Notes on a minibinder for a Sulfobacillus toxin-antitoxin protein

A proline set within a strand is the landmark of this site, with its ring available for nonpolar contact close to a greasy patch of helix and loop. The target is the cytotoxic translational repressor of a toxin-antitoxin stability system from Sulfobacillus, and the binder is a miniprotein of 74 residues. Every structure here is computed, as is every gain, loss or tie, and none has been measured.

Target sequence: MNVSWSDFALRDLKQFSAPEAKALKIQIEDILKFLPLDAGETVHIPYDNDYIVICHRYAHPAVTSVLRILFYEDVVDYL

Starting binder sequence: SLKKLKLLLLSYRLKIIFYMSKKPKFLYAKITDKNGNTLNLAFPKGYSLEEAIEYIKEKFPDAVKIEIESIEEN

Here is the predicted structure of the unmutated complex.
Amino acid sequence: MNVSWSDFALRDLKQFSAPEAKALKIQIEDILKFLPLDAGETVHIPYDNDYIVICHRYAHPAVTSVLRILFYEDVVDYL
Amino acid sequence: SLKKLKLLLLSYRLKIIFYMSKKPKFLYAKITDKNGNTLNLAFPKGYSLEEAIEYIKEKFPDAVKIEIESIEEN
Repeated sequence: MNVSWSDFALRDLKQFSAPEAKALKIQIEDILKFLPLDAGETVHIPYDNDYIVICHRYAHPAVTSVLRILFYEDVVDYL
Repeated sequence: SLKKLKLLLLSYRLKIIFYMSKKPKFLYAKITDKNGNTLNLAFPKGYSLEEAIEYIKEKFPDAVKIEIESIEEN
């Protein structure tokens, strides 16, 4: 599964220290490679009980994009 | 024997269905709310089933159905 990162998600990574952001990026990509997502599906990945990573599977091209990494209270805008 | 264990856990307003494998890497959940909307969650490695359910109950109080499966690496 190919994973891409939106510009917003890359900016959201700046909430974390450089070592933490690097580790988190690797962890997210590893999870997405194994998920059985169909095109059009969205998945949320909890992180550190305070954050949620929002990802979406596209059909054309076939990629799973990391869209945002938001503090939990901000997720309402995506429900 | 090899088991995909269905666990149906009813609380006041919540059904929980779980499919367990022998060597889980992480937990993947589908949550249905009272309006029928669905949400997918992938819990990083280290979440137990209990921790995942507690997270869902805390963060998504409108959930009425939780389906959880374990995903194996490899």

In the starting model, the binder's fourth strand runs along the target's strand, with binder Asn40 and Ala42 making backbone hydrogen bonds to target His44. Binder Phe43, Pro44 and Tyr55 gather around the landmark, target Pro46. On the binder's third strand, Phe26 lies against the greasy patch of target Ile31, Phe34 and Leu35, and Lys25 forms a salt bridge with target Asp30. Each design changes the binder and is compared with the baseline, the best design up to that point.

Design 1. When glutamate goes in place of Asn40 on the fourth strand, the predicted hold on the target weakens. The asparagine hydrogen-bonds to the backbone of target Thr42. Glutamate keeps the pairing with target His44, but loses the Thr42 bond and brings a negative charge near target Glu41, which may be the cost in this pose. Binder Tyr28 and Ala42 also slip off target Pro36 and Leu35, respectively. The baseline stays.

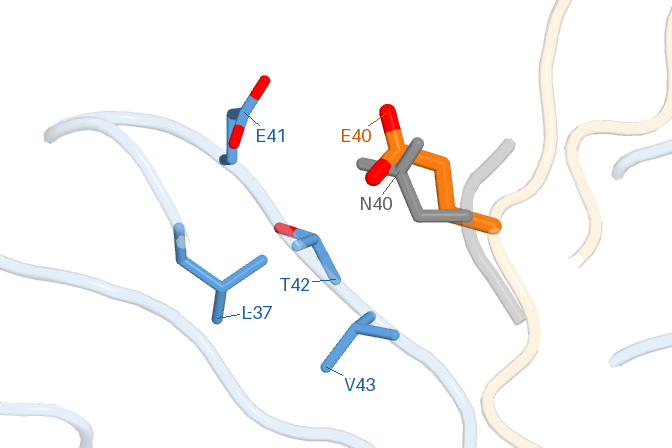
Glutamate in place of binder Asn40 near target Glu41, Thr42 and Val43, with the old side chain gray, the new one orange and target residues blue. Here and below, any dashes link polar atoms that lie close in one sampled model; the text counts only contacts that most of the models share.

Design 2. As for valine in place of Pro24, the binder is predicted to hold the target about as well as the baseline does. Neither residue makes steady contact with the target from this loop position, and the loop seems to manage without proline's rigidity. The change is not kept.

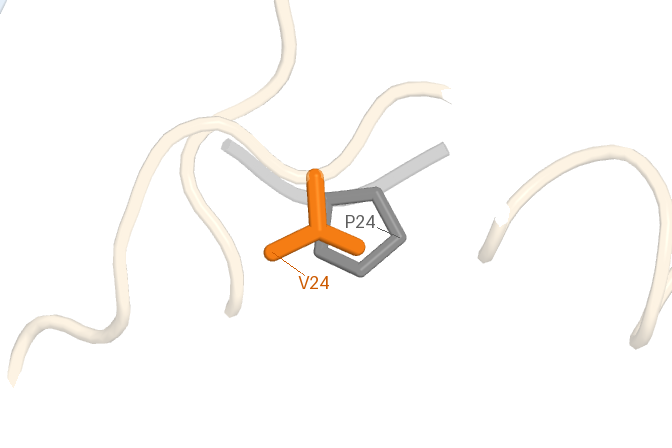
Valine in place of binder Pro24, with no target residue near enough to be drawn.

Design 3. The next variant has glutamine in place of Phe43, and its predicted binding is far weaker than the baseline's. The phenylalanine, on the fourth strand, rests against target Pro46, a familiar pairing of an aromatic face with a proline ring. With glutamine, the binder finds no reliable placement on the target. A flexible, polar side chain is probably a poor substitute for that face, and Phe43 stays.

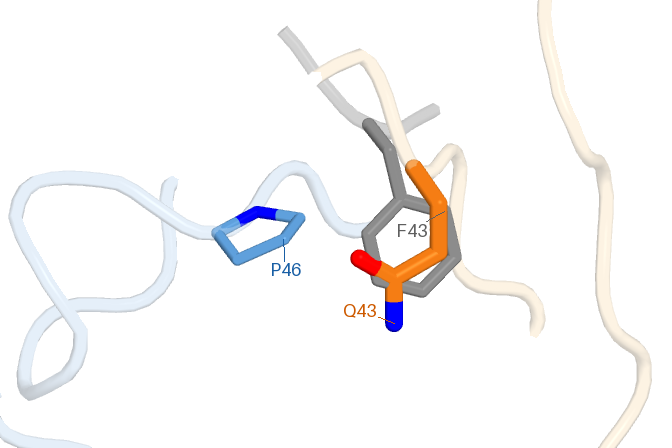
Glutamine in place of binder Phe43, beside target Pro46.

Design 4. Predicted binding with valine in place of Phe26 worsens. From the third strand, phenylalanine spans target Ile31, Phe34 and Leu35, whereas valine reaches only Phe34. It is still hydrophobic, but appears too short to cover the patch. The baseline keeps Phe26.

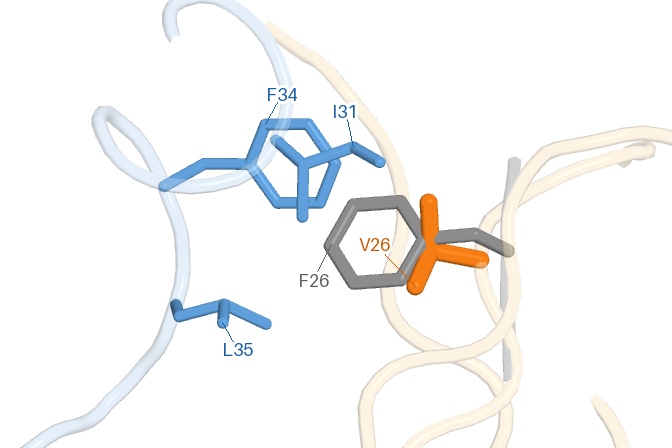
Valine in place of binder Phe26, facing target Ile31, Phe34 and Leu35.

Design 5. Once aspartate is in place of Phe26, arginine in place of Lys30 and threonine in place of Ala42, predicted affinity is far lower. The complex can no longer be modelled with confidence. In the baseline, Phe26 covers the greasy patch, Lys30 on the same strand only grazes target Glu41, and Ala42 touches target Leu35 while pairing with His44. Burying a charged aspartate in the patch is a plausible cause, but the changes arrive together and the blame cannot be divided. None is kept.

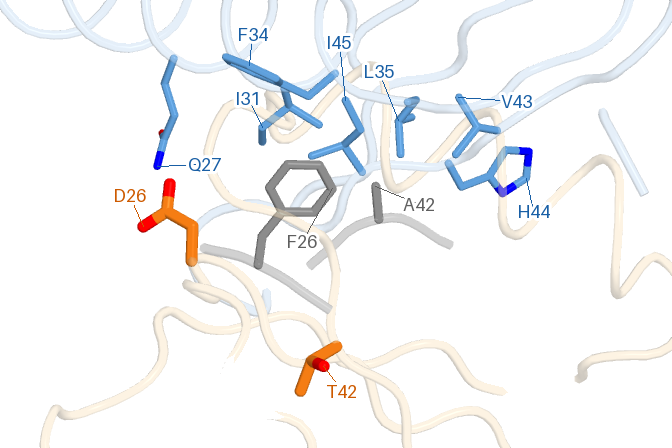
Aspartate in place of binder Phe26 and threonine in place of Ala42, laid onto the earlier pose near target Ile31, Phe34, Leu35 and His44.

Design 6. When lysine goes in place of Asn37, proline in place of Lys45 and leucine in place of Phe60, the hold on the target should strengthen. Asn37, on the fourth strand, has no steady partner, but lysine reaches out to hydrogen-bond with the backbone of Leu79, the target's last residue. In a binder loop, Phe60 only brushes target Tyr72, while Leu60 settles against Leu79. Loop position 45 has no lasting target contact before or after. Engaging the end of the target chain may explain the gain, though no single change can be credited. All three enter the baseline.

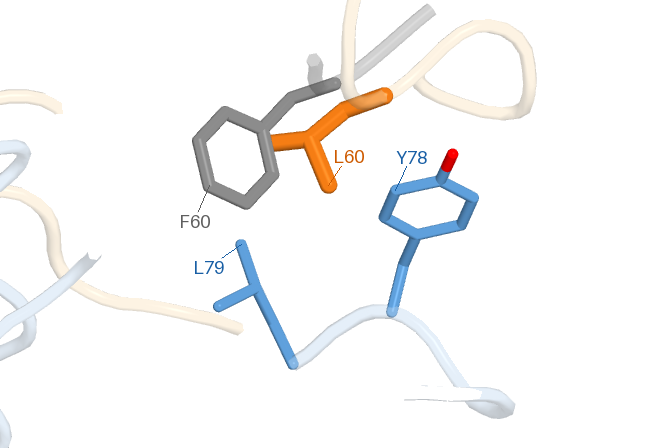
Leucine in place of binder Phe60, near target Tyr78 and Leu79.

Design 7. As for leucine in place of Pro44, the binder is predicted to hold the target more tightly. In the current baseline, this proline in the loop after the fourth strand touches target Ile45 and Pro46. Leucine keeps Ile45, gives up Pro46 and extends to target Gln27 and Tyr47. Its longer, branched side chain seems to fill space between the target's helix and strand that proline cannot reach. Leu44 joins the baseline.

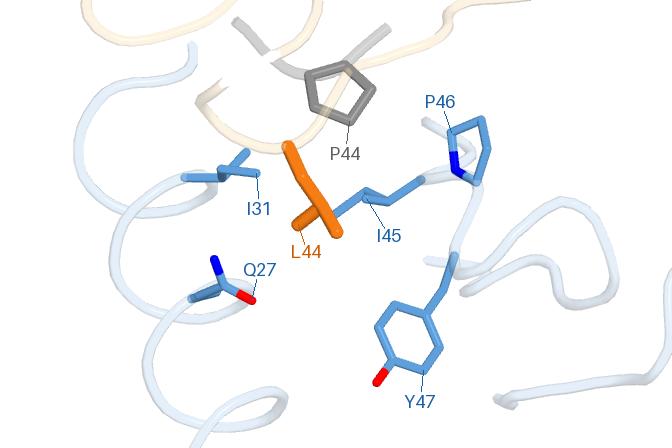
Leucine in place of binder Pro44, among target Gln27, Ile31, Ile45, Pro46 and Tyr47.

Design 8. Here the variant carries valine in place of Tyr55, and its predicted binding is weaker than the baseline's. Both side chains touch target Pro46 from the binder's helix, so a lost partner does not explain the drop. Valine offers less surface than an aromatic ring and is less at home in a helix, and either could matter. The change is dropped.

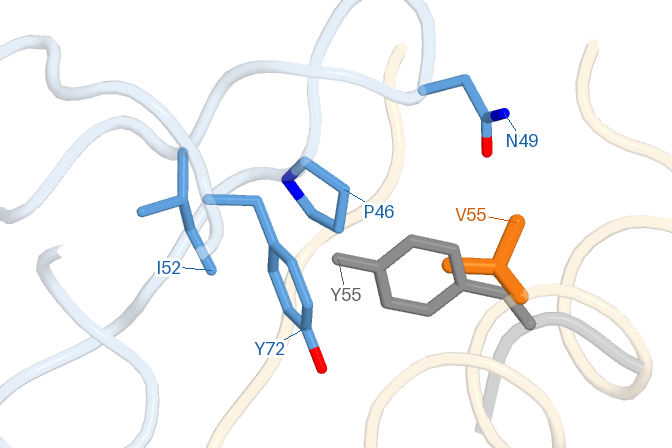
Valine in place of binder Tyr55, near target Pro46, Asn49, Ile52 and Tyr72.

Design 9. Predicted binding with methionine in place of Phe26 declines. Methionine still reaches target Ile31, Phe34 and Leu35, although neighboring binder Lys25 loses its salt bridge with target Asp30. Taken with the valine result, this suggests that reach is not enough and that the patch suits a flat, rigid ring better than a flexible chain. Phe26 remains.

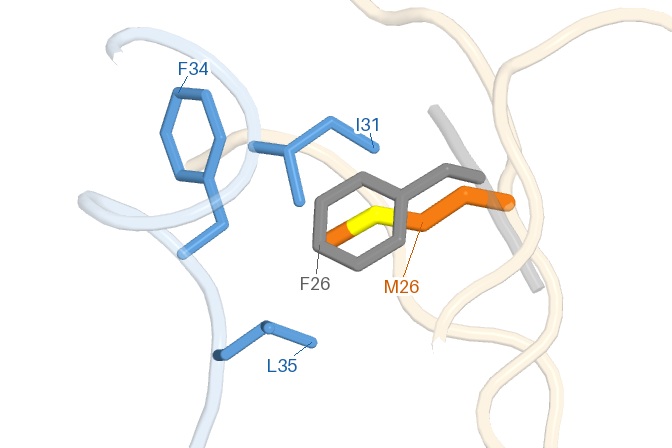
Methionine in place of binder Phe26, facing target Ile31, Phe34 and Leu35.

Design 10. Once tyrosine is in place of Phe26, leucine in place of Ala42 and arginine in place of Ile71, computed affinity is far lower. Tyr26 keeps target Ile31 and Leu35 but loses Phe34. Leu42 preserves the backbone pairing and adds target Ile31 and Ile45 to its contact with Leu35. On the fifth strand, Ile71 rests on target Phe34, whereas arginine lies against Leu35. Binder Tyr28 moves from target Leu35 toward Glu41 and Val43, and the salt bridges from binder Lys25 to target Asp30 and from binder Lys30 to target Glu41 disappear. Extra bulk and polarity may be crowding the patch, but no one change is isolated. The baseline stays.

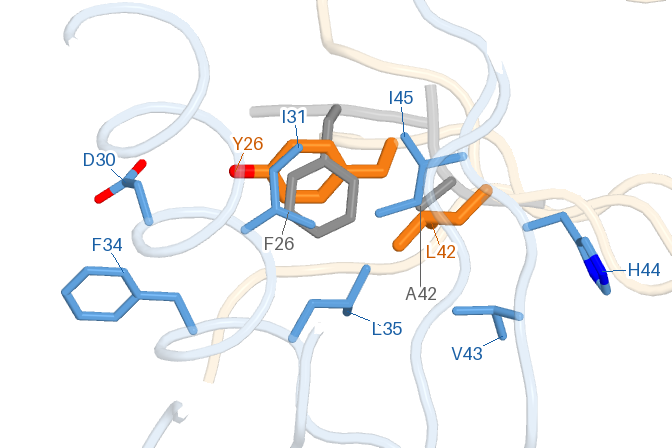
Tyrosine in place of binder Phe26 and leucine in place of Ala42, near target Ile31, Phe34, Leu35 and Ile45.

Design 11. When valine goes in place of Ser21, the hold on the target should remain about the same. This loop position has no steady target contact with either residue, so the added hydrophobic surface apparently has nothing to meet. Ser21 is retained.

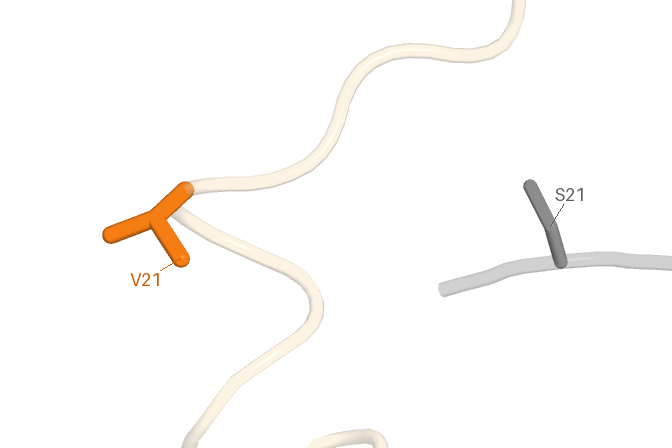
Valine in place of binder Ser21, with the old binder laid onto the new pose and no target residue close enough to show.

Design 12. As for arginine in place of Lys30, leucine in place of Phe43 and tyrosine in place of Glu69, the binder is predicted to hold the target more loosely. Arginine preserves the salt bridge with target Glu41. Leu43 still touches target Pro46, and binder Leu41 now joins it. On the fifth strand, Glu69 skims target Pro36, while tyrosine finds no steady partner. The contacts change too little to explain the loss. The missing aromatic ring at position 43 is a candidate, though this design cannot single it out. None of the changes is kept.

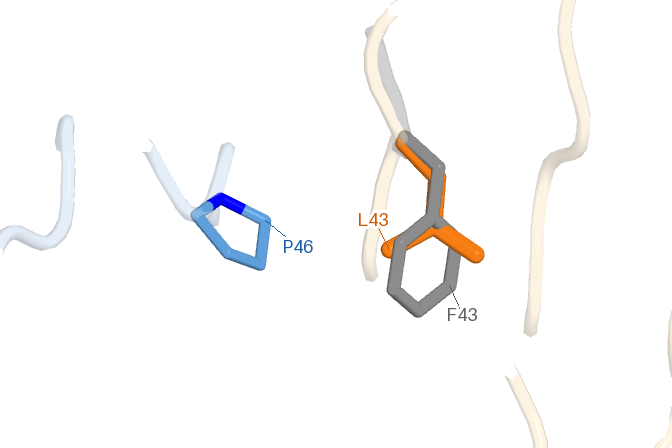
Leucine in place of binder Phe43, beside target Pro46.

Design 13. The variant assessed next has tryptophan in place of Tyr55, and its predicted binding is stronger than the baseline's. Tyrosine rests on target Pro46, while the larger indole covers both Pro46 and target Tyr72. Binder Leu39 also gains contact with target Leu79. The order of valine, tyrosine and tryptophan suggests that this helix position rewards a broad aromatic surface. Trp55 goes into the baseline.

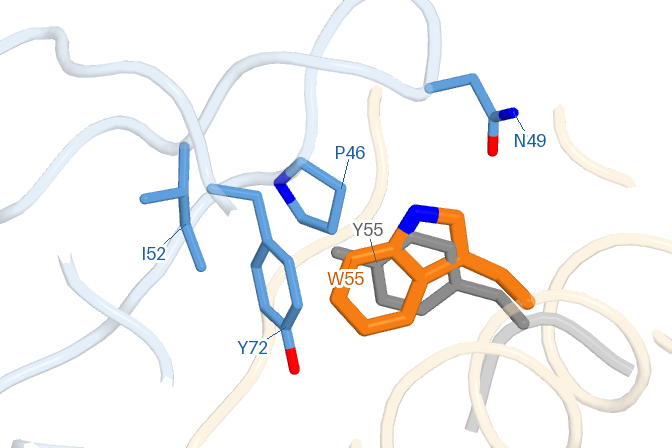
Tryptophan in place of binder Tyr55, near target Pro46, Asn49, Ile52 and Tyr72.

Design 14. Predicted binding with glycine in place of Lys25, tryptophan in place of Phe43 and proline in place of Glu73 holds about level. Glycine gives up the lysine's salt bridge with target Asp30 and its contact with Phe34. Pro73, in a loop position that had no steady partner, now touches that same Phe34, and Trp43 keeps an aromatic face on target Pro46. Binder Tyr28 and Ala42 pick up target Pro36 and Leu35, respectively. Gains may be offsetting losses, but the Asp30 bridge appears dispensable in this combination. The baseline is unchanged.

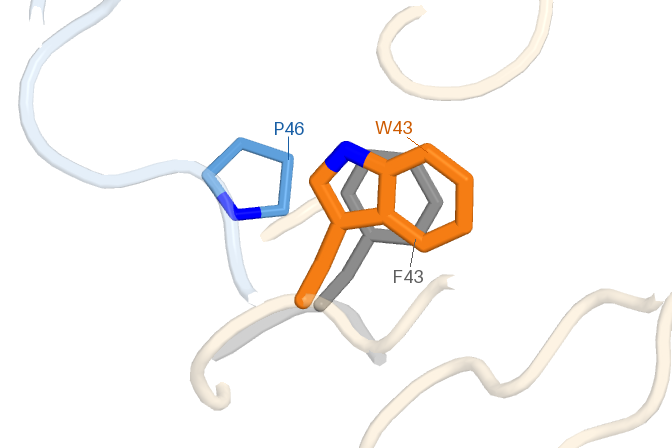
Tryptophan in place of binder Phe43, beside target Pro46.

Design 15. Once glutamate is in place of Asn40, this time on the current baseline, predicted affinity is about unchanged. The bond to target Thr42 and the contact with Val43 go, but the His44 pairing stays and the side chain now hydrogen-bonds to the backbone of target Gly40. Binder Lys30 gains a salt bridge with target Asp38, while binder Phe26 loses target Leu35. The close approach to Glu41 seen in design 1 is absent, which may be why the same change is tolerated here. Asn40 stays.

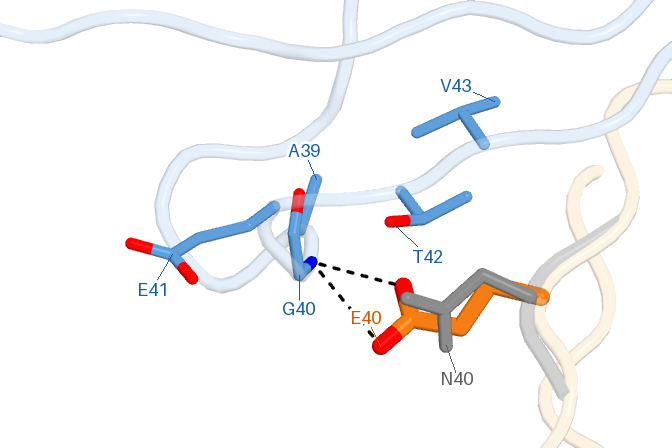
Glutamate in place of binder Asn40, near target Ala39, Gly40, Glu41, Thr42 and Val43.

Design 16. When leucine alone goes in place of Phe43, the predicted hold on the target weakens sharply. Phenylalanine lies on target Pro46, but with leucine no dependable arrangement of the complex emerges. Leucine did reach Pro46 in design 12, with other changes and a smaller loss, so the size of the penalty seems to depend on context. Every non-aromatic variant at this position is predicted to lose ground, while the one with tryptophan holds, which points to a need for a ring. Phe43 is retained.

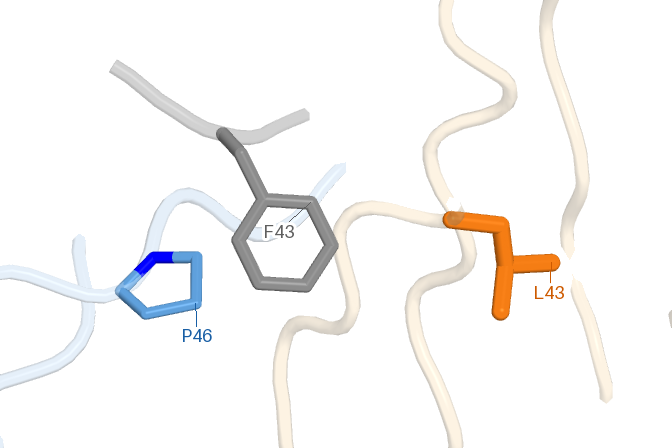
Leucine in place of binder Phe43, laid onto the earlier pose beside target Pro46.

Design 17. As for valine in place of the binder's Ile31, predicted binding is much like the baseline's. Neither residue makes steady contact with the target from this third-strand position, and both are branched side chains that suit a strand. The change is not kept.

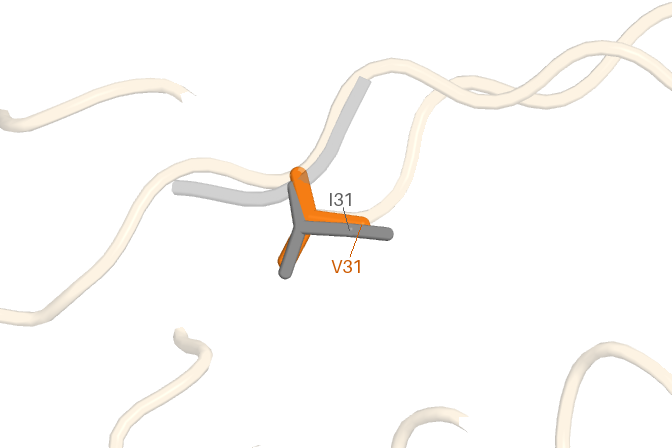
Valine in place of binder Ile31, with no target residue within drawing range.

The best design overall is design 13, which carries Lys37, Leu44, Pro45, Trp55 and Leu60. It is predicted to bind far better than the starting binder, and its interface is modelled with confidence.

Final binder sequence: SLKKLKLLLLSYRLKIIFYMSKKPKFLYAKITDKNGKTLNLAFLPGYSLEEAIEWIKEKLPDAVKIEIESIEEN

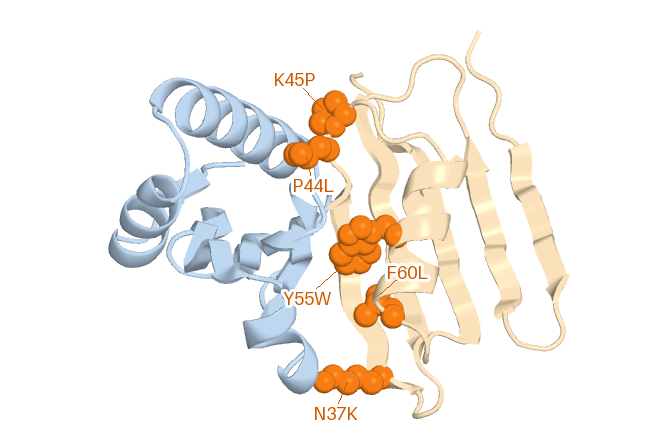
The final complex, with the target pale blue, the binder pale orange and the side chains that differ from the start as orange spheres.

The predictions favor a binder that pairs its strand with the backbone of target His44 through positions 40 and 42, then sets aromatic rings against target Pro46. That means phenylalanine at binder position 43, with tryptophan tolerated in one combination, and tryptophan at 55, where it also reaches target Tyr72. The patch of target Ile31, Phe34 and Leu35 does best with phenylalanine at binder position 26, and leucine at 44 suits the space by target Gln27, Ile45 and Tyr47. Lys37 and Leu60, which can engage target Leu79, are favored as part of a set with Pro45.

The same predictions argue against glutamine or leucine at binder position 43, valine or methionine at 26, and valine at 55. Combinations that add charge or bulk around the greasy patch fare badly, though their parts are not tested separately. Glutamate at 40 is neutral at best and appears costly when it sits close to target Glu41. The changes tried at binder positions 21, 24 and 31, which lack steady target contact, make little predicted difference.